Client: A tryptophan on a loop of my target, an IrrE N-terminal-like domain-containing protein from Actinomycetes, lies among several side chains of a 92-residue minibinder.

The target is: MRAKKAKTPGTTKTSSAKRFTHGHPYASTMWHPWRALREASEIELIWAENLPDGVLGATNGKQIWLSSKQFQTERRCTLTHELVHIELGHDGCQPVAVEKQVCVEAARRLITIDQLRTWLPWALSMEELAECLWVDEDTLKARLENLTAEELQELSTVLSD

The starting binder is: MRYEFFEALKNMSLEELIEEIRKQAKKLGVSEETVNNVLEELKSRFSEEDLQKVLRGLLRQQPGFFKFYFSKMPPERREYISEDIIEEAEFQ

In silico complex, binder last:
Amino acid sequence: MRAKKAKTPGTTKTSSAKRFTHGHPYASTMWHPWRALREASEIELIWAENLPDGVLGATNGKQIWLSSKQFQTERRCTLTHELVHIELGHDGCQPVAVEKQVCVEAARRLITIDQLRTWLPWALSMEELAECLWVDEDTLKARLENLTAEELQELSTVLSD
Amino acid sequence: MRYEFFEALKNMSLEELIEEIRKQAKKLGVSEETVNNVLEELKSRFSEEDLQKVLRGLLRQQPGFFKFYFSKMPPERREYISEDIIEEAEFQ
Repeated sequence: MRAKKAKTPGTTKTSSAKRFTHGHPYASTMWHPWRALREASEIELIWAENLPDGVLGATNGKQIWLSSKQFQTERRCTLTHELVHIELGHDGCQPVAVEKQVCVEAARRLITIDQLRTWLPWALSMEELAECLWVDEDTLKARLENLTAEELQELSTVLSD
Repeated sequence: MRYEFFEALKNMSLEELIEEIRKQAKKLGVSEETVNNVLEELKSRFSEEDLQKVLRGLLRQQPGFFKFYFSKMPPERREYISEDIIEEAEFQ
């Protein structure tokens, strides 16, 4: 019945994000988790009030249980996490290291490098940056702690100026 | 608690939702002119039904995000946010 979150097999294929953004990092080419769920009509969403303590979401590969006791920003992040599990073919419990990789991949989907380039100069704090990016702070931290060398290069011009 | 307020939002008319938006904006220091400009933008992009979904979704956000949406986001970012709010409403 209850399923654990799933595994990432290696997520370093950067960047289709530049290809998809067409010069507008927040344009209509941005990924939408709720739209992705709607387009994946074979996946059933189940709102849950009784998940075990500390569990925000779960999947068995066909159904997603999502805690009804979290803010919309958190729901976006949790939904993306479960969708990544399903995309990777996970249908049961995964080790902690795999869960961390899924978290990083979800963060990469929600936060493109172009969005970081756009909003880093704007934000005065990590909290404000997370708000600008419409993610929770854990997701933002996962993104920033897992920048590739290429992504660090792309950001260096914004940070040095 | 905030859950009871969120349940009440489901039954509010568009006019009631706009008034709640104005109340929250005033509490957070967002000018009436700024709120009106964003509301006119949203009315021009979305149907009345979709606008209700957007406003309910915004009233459920953390206060900092609400303030940022109205006072600092560019229109293209507001559109992205609003579209995803509308998509989530399909699952509520």

How do they meet?

Consultant: The structures and binding outcomes here are computational estimates, and none has been measured. That tryptophan, target W134, touches binder F65, I81, D84 and I85. The binder's fifth helix lies against target W119 and W122. Its sixth presents acidic side chains to target R35, R38, R75 and R76, and rests F91 on a largely hydrophobic patch.

Client: If we change binder Y to K at position 80, does it hold on any differently?

Consultant: Yes, it is predicted to lose hold. The tyrosine, in the sixth helix, lies against target M30 and H32 and hydrogen-bonds to R76 and the W31 backbone. Lysine only grazes M30 and H32, makes no replacement bonds, and may be unwelcome near the positive R76. The starting design remains the incumbent, our best so far.

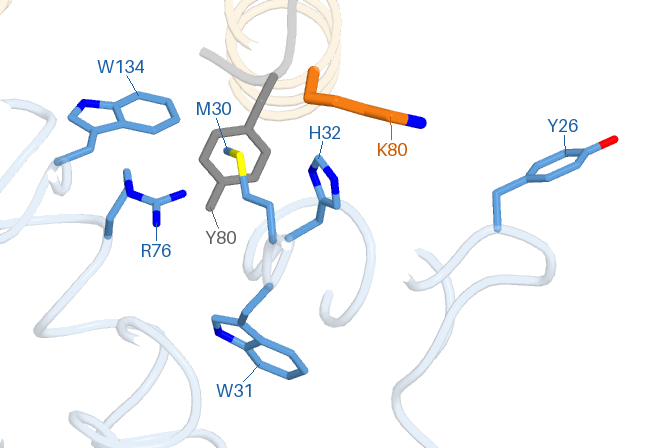
Y to K at position 80, with the old side chain gray, the new one orange, and target residues including M30, H32 and R76 blue. The close-ups each come from a single predicted structure, whose polar contacts are dashed; the discussion ignores those that don't recur across predictions.

Client: What is the expected affinity change for F to H at position 65?

Consultant: A predicted increase. In the fifth helix, phenylalanine touches only target W134. Histidine keeps that contact, reaches T73 and E131, and hydrogen-bonds to the V135 backbone, so a ring with polar atoms seems to suit this spot. Binder L58 and Y69 also meet W134, and binder K72 pairs with target E128. This mutant becomes the incumbent.

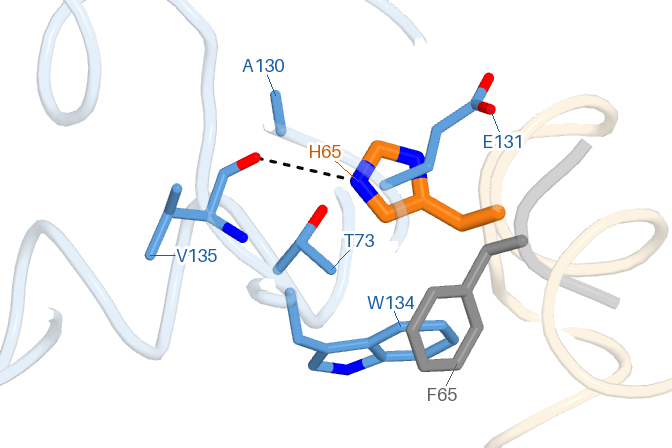
F to H at position 65, beside target T73, E131, W134 and V135.

Client: Does Q to R at position 61 reduce binding?

Consultant: Yes, modelled binding falls. This loop glutamine hydrogen-bonds to target Q72 and touches W134. Arginine does both and adds a bond to T73, so its own contacts don't explain the decline. Binder L58 and F68 lose contacts with target W134 and E128 respectively, which may contribute. Q61 stays.

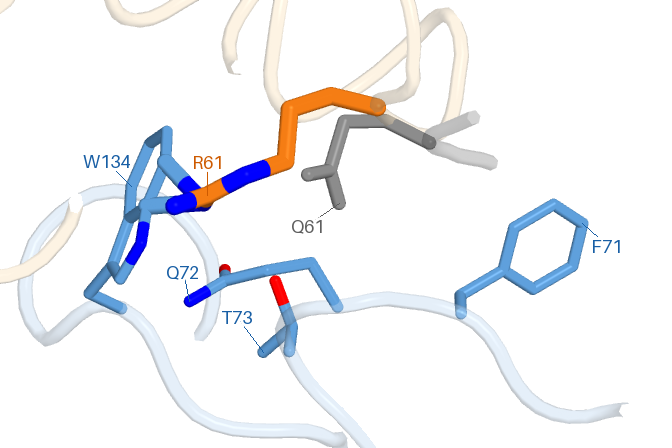
Q to R at position 61, near target Q72, T73 and W134.

Client: Does F to Q at position 91 weaken binding?

Consultant: Yes, it is predicted to. Phenylalanine nestles among target W34, L37, R38 and L45. Glutamine keeps only the W34 contact and the bond from its own backbone to target W47. A polar amide probably covers this greasy patch poorly, and F91 stays.

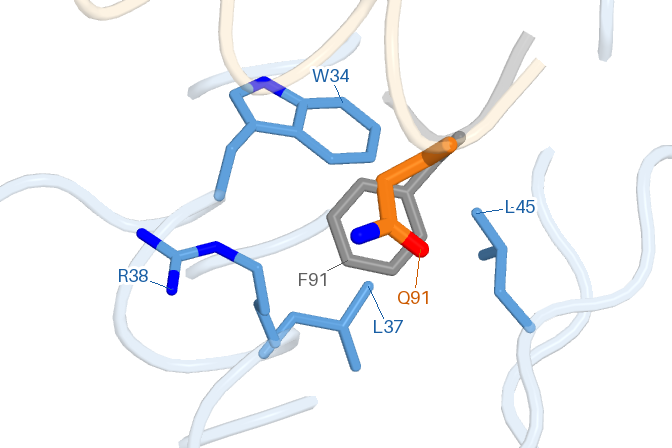
F to Q at position 91, among target W34, L37, R38 and L45.

Client: Compared with the incumbent, does R to K at position 2, with R to L at position 77, improve binding?

Consultant: No, computed binding is on a par. In the first helix, R2 leans on target F71, which lysine hardly reaches. In the sixth, leucine gives up hydrogen bonds to the backbone of target C132 and L133, but touches M30 and W119 and removes a positive charge near R76. These effects may offset each other. Neither change is kept.

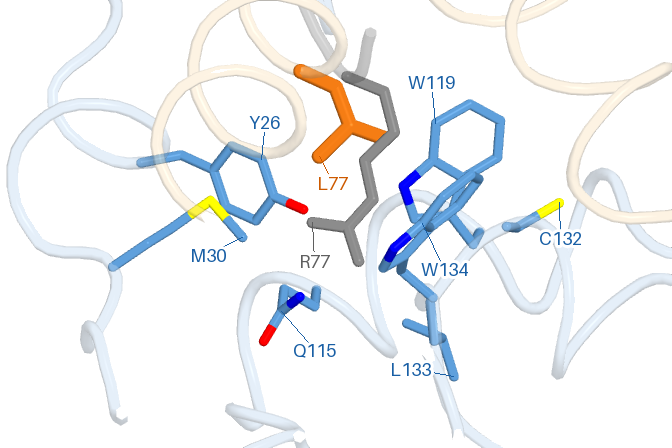
R to L at position 77, with target M30, W119, C132 and L133.

Client: If we swap E to D at position 87, does the binder hold on differently?

Consultant: Not really; the prediction is much as before. The shorter acid, in the sixth helix, still touches target W34 and forms salt bridges with R35 and R38, so the extra length appears dispensable. The incumbent stands.

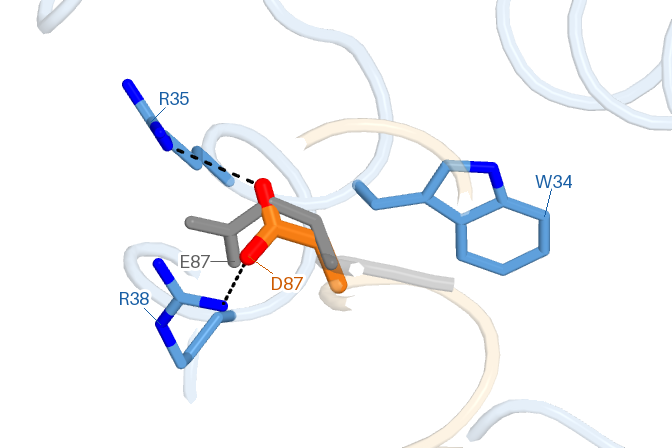
E to D at position 87, beside target W34, R35 and R38.

Client: What affinity change is expected for Q to K at position 61 with D to Q at position 84?

Consultant: A large predicted decrease. Lysine preserves the loop's contacts with target Q72 and W134. In the sixth helix, glutamine replaces aspartate's salt bridge to target R76 with a hydrogen bond and drops the bond to Q72. The binder also shifts, and its H65 loses the bond to target V135. Losing the charge pair is a plausible cause, but neither change is seen alone. Both are discarded.

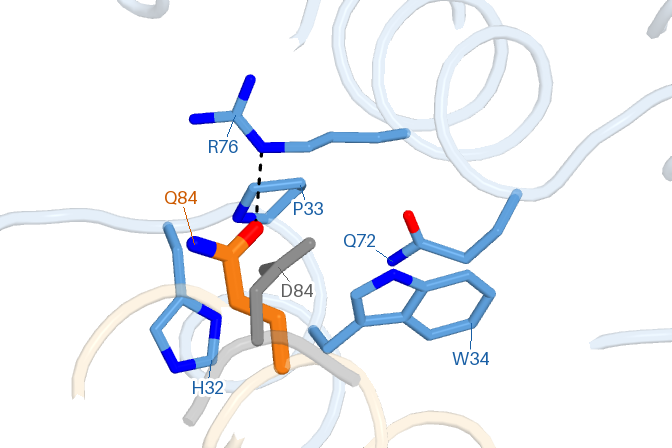
D to Q at position 84, near target H32, Q72 and R76.

Client: Does P to S at position 74 reduce binding?

Consultant: No, modelled binding holds. This loop proline touches target W119, while serine finds no lasting partner, suggesting that the contact contributes little. The incumbent keeps P74.

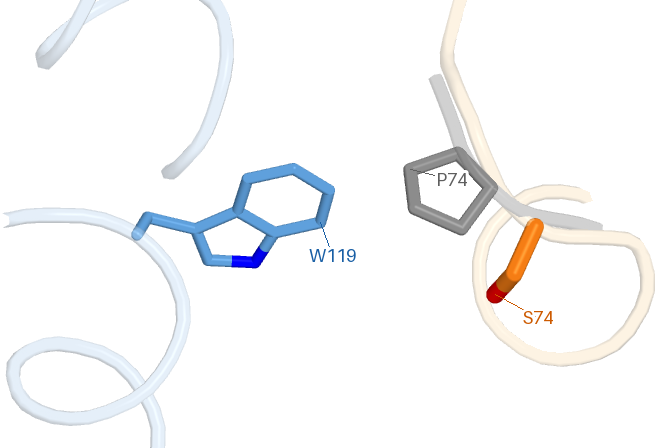
P to S at position 74, beside target W119.

Client: Does F to H at position 68, with Q to E at position 92, weaken binding?

Consultant: No, the pair is predicted to strengthen it. In the fifth helix, histidine stays against target E131 and C132 but leaves W122 and E128. At the binder's end, glutamine rests on target W47, whereas glutamate only brushes W47 and R75. Binder Q62 gains a hydrogen bond to target T73. An acid near R75 might help, but the contacts offer no clear explanation, and neither change can take sole credit. Both enter the incumbent.

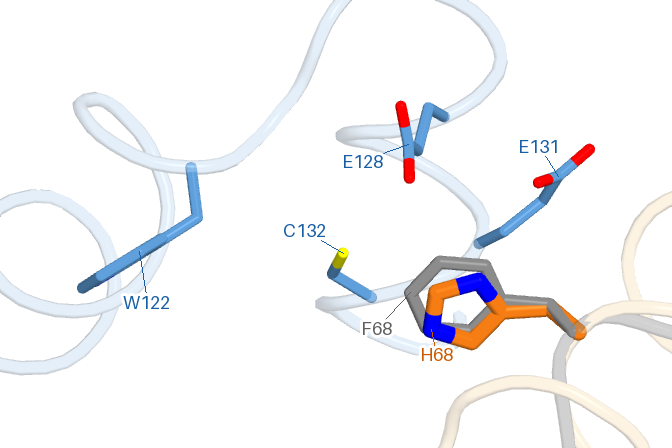
F to H at position 68, with target W122, E128, E131 and C132.

Client: Against that incumbent, does E to K at position 88 improve binding?

Consultant: No, computed binding declines. Lysine keeps this sixth-helix position's contacts with target W34 and Q72 but loses the salt bridge to R75, where a positive charge is probably repelled. Binder Y3 and F6 also lose contact with target E49 and F71 respectively. E88 stays.

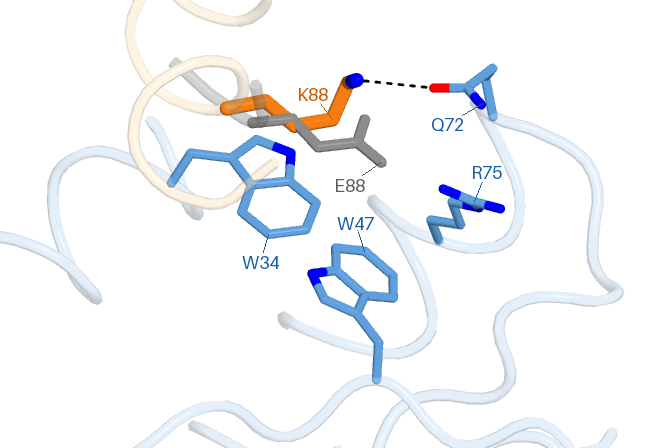
E to K at position 88, near target W34, Q72 and R75.

Client: With Y to F at position 3, is the binder's hold any different?

Consultant: Not really; it is expected to be about the same. Without the hydroxyl, this first-helix residue loses its hydrogen bond to target E49, but the ring still meets K69 and now touches Q70. That bond seems optional. The incumbent keeps Y3.

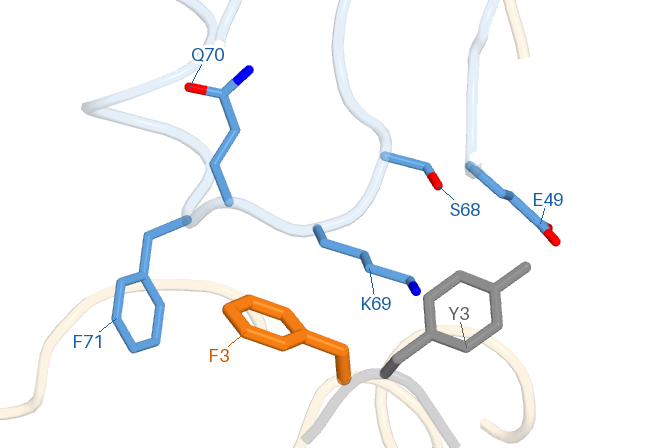
Y to F at position 3, beside target E49, K69 and Q70.

Client: What is the expected affinity change for I to L at position 81?

Consultant: None to speak of in the prediction. Both side chains reach from the sixth helix to target W134, which apparently accepts either hydrophobic shape. I81 stays.

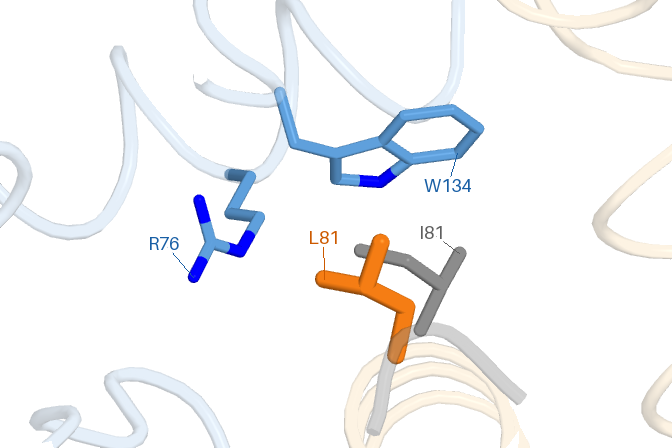
I to L at position 81, with target R76 and W134.

Client: Does Y to E at position 80 reduce binding?

Consultant: No, it increases predicted binding. Glutamate gives up tyrosine's contacts with target W31, H32 and R76, but stays against M30 and hydrogen-bonds to S28 and T29, including the T29 backbone. Binder H68 also gains a bond to target E131. Unlike lysine, glutamate finds new partners in this target loop, which may explain their opposite outcomes. This mutant becomes the incumbent.

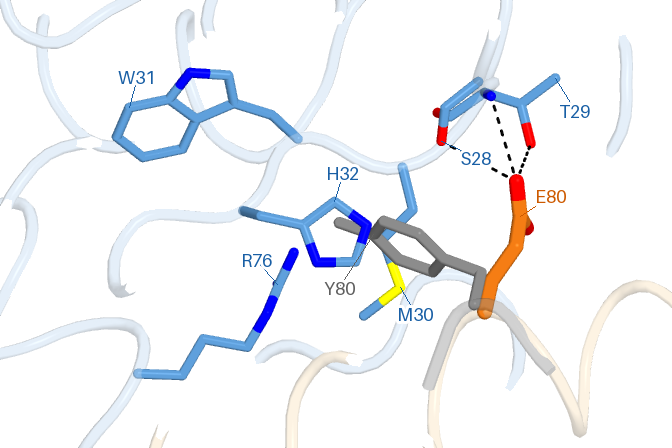
Y to E at position 80, near target S28, T29, M30 and H32.

Client: Does R to L at position 77, on its own, weaken binding?

Consultant: No, modelled binding looks unaffected. Leucine again forfeits the bonds to the backbone of target C132 and L133, this time keeping W119 and adding Y26. Hydrophobic contact may make up for those bonds. R77 stays.

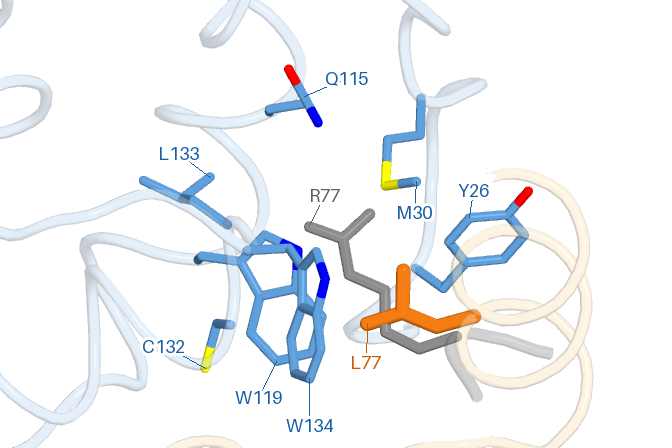
R to L at position 77, with target Y26, W119, C132 and L133.

Client: Compared with the incumbent, does Q to S at position 62 improve binding?

Consultant: No, predicted binding is level. Either residue in this binder loop touches target F71, so the longer side chain seems to add little. The incumbent is unchanged.

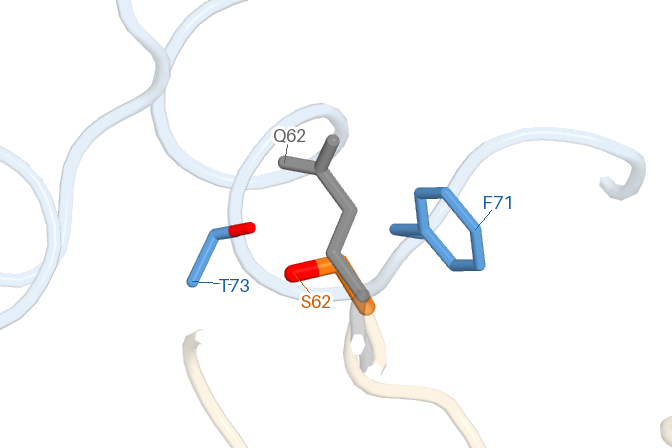
Q to S at position 62, beside target F71 and T73.

Client: If we change E to V at position 87, does the binder hold on differently?

Consultant: Not really; its computed hold is similar. Valine loses the salt bridge to target R35 but lies against W34, R35 and R38. Since aspartate is also tolerated, touching W34 may matter more here than charge. E87 stays.

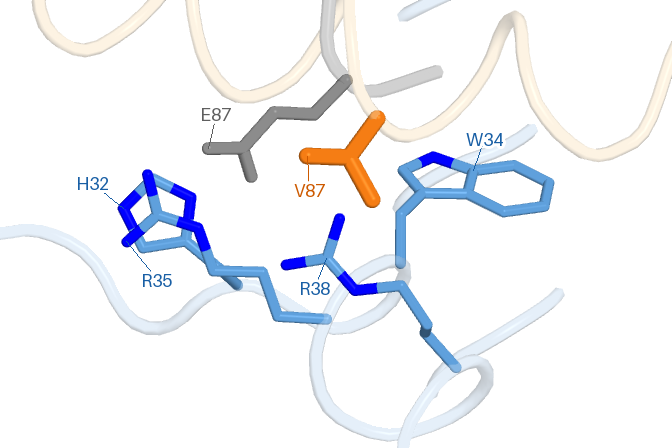
E to V at position 87, among target W34, R35 and R38.

Client: Which design comes out best overall?

Consultant: The incumbent, which is predicted to bind far better than the start, with an interface modelled confidently. It carries F to H at position 65, F to H at position 68, Y to E at position 80 and Q to E at position 92.

Its sequence is: MRYEFFEALKNMSLEELIEEIRKQAKKLGVSEETVNNVLEELKSRFSEEDLQKVLRGLLRQQPGHFKHYFSKMPPERREEISEDIIEEAEFE

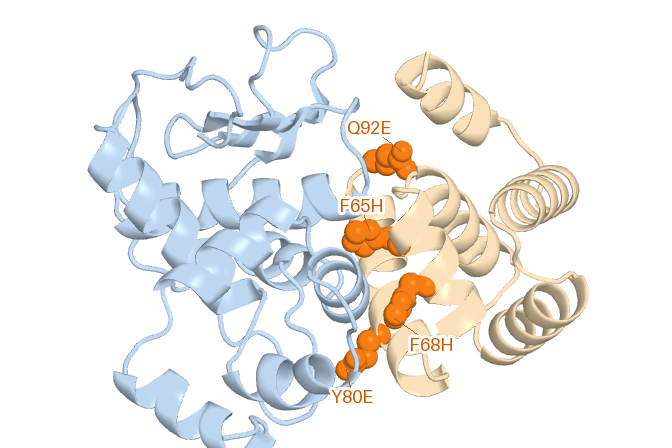
The final complex, with the target pale blue, the binder pale orange, and side chains that differ from the start as orange spheres.

Client: So what does this target want from a binder?

Consultant: The predictions favor surrounding target W134 with both hydrophobic and hydrogen-bonding groups. On the binder, that means histidine over phenylalanine at 65, glutamine over arginine at 61, and isoleucine or leucine at 81. They also favor phenylalanine at 91, covering the patch around target W34, L37 and L45.

Along the sixth helix they favor well-placed acids: E80 for target S28 and T29, E88 for target R75, and probably D84 for target R76, though its only replacement comes alongside another change. Binder H68 and E92 are supported only as a pair. Positions 2, 3, 62, 74, 77 and 87 tolerate the substitutions tried, even where a hydrogen bond or salt bridge disappears. The predictions argue against positive side chains at 61, 80 and 88, against a polar amide at 91 and, less certainly, against removing the charge at 84.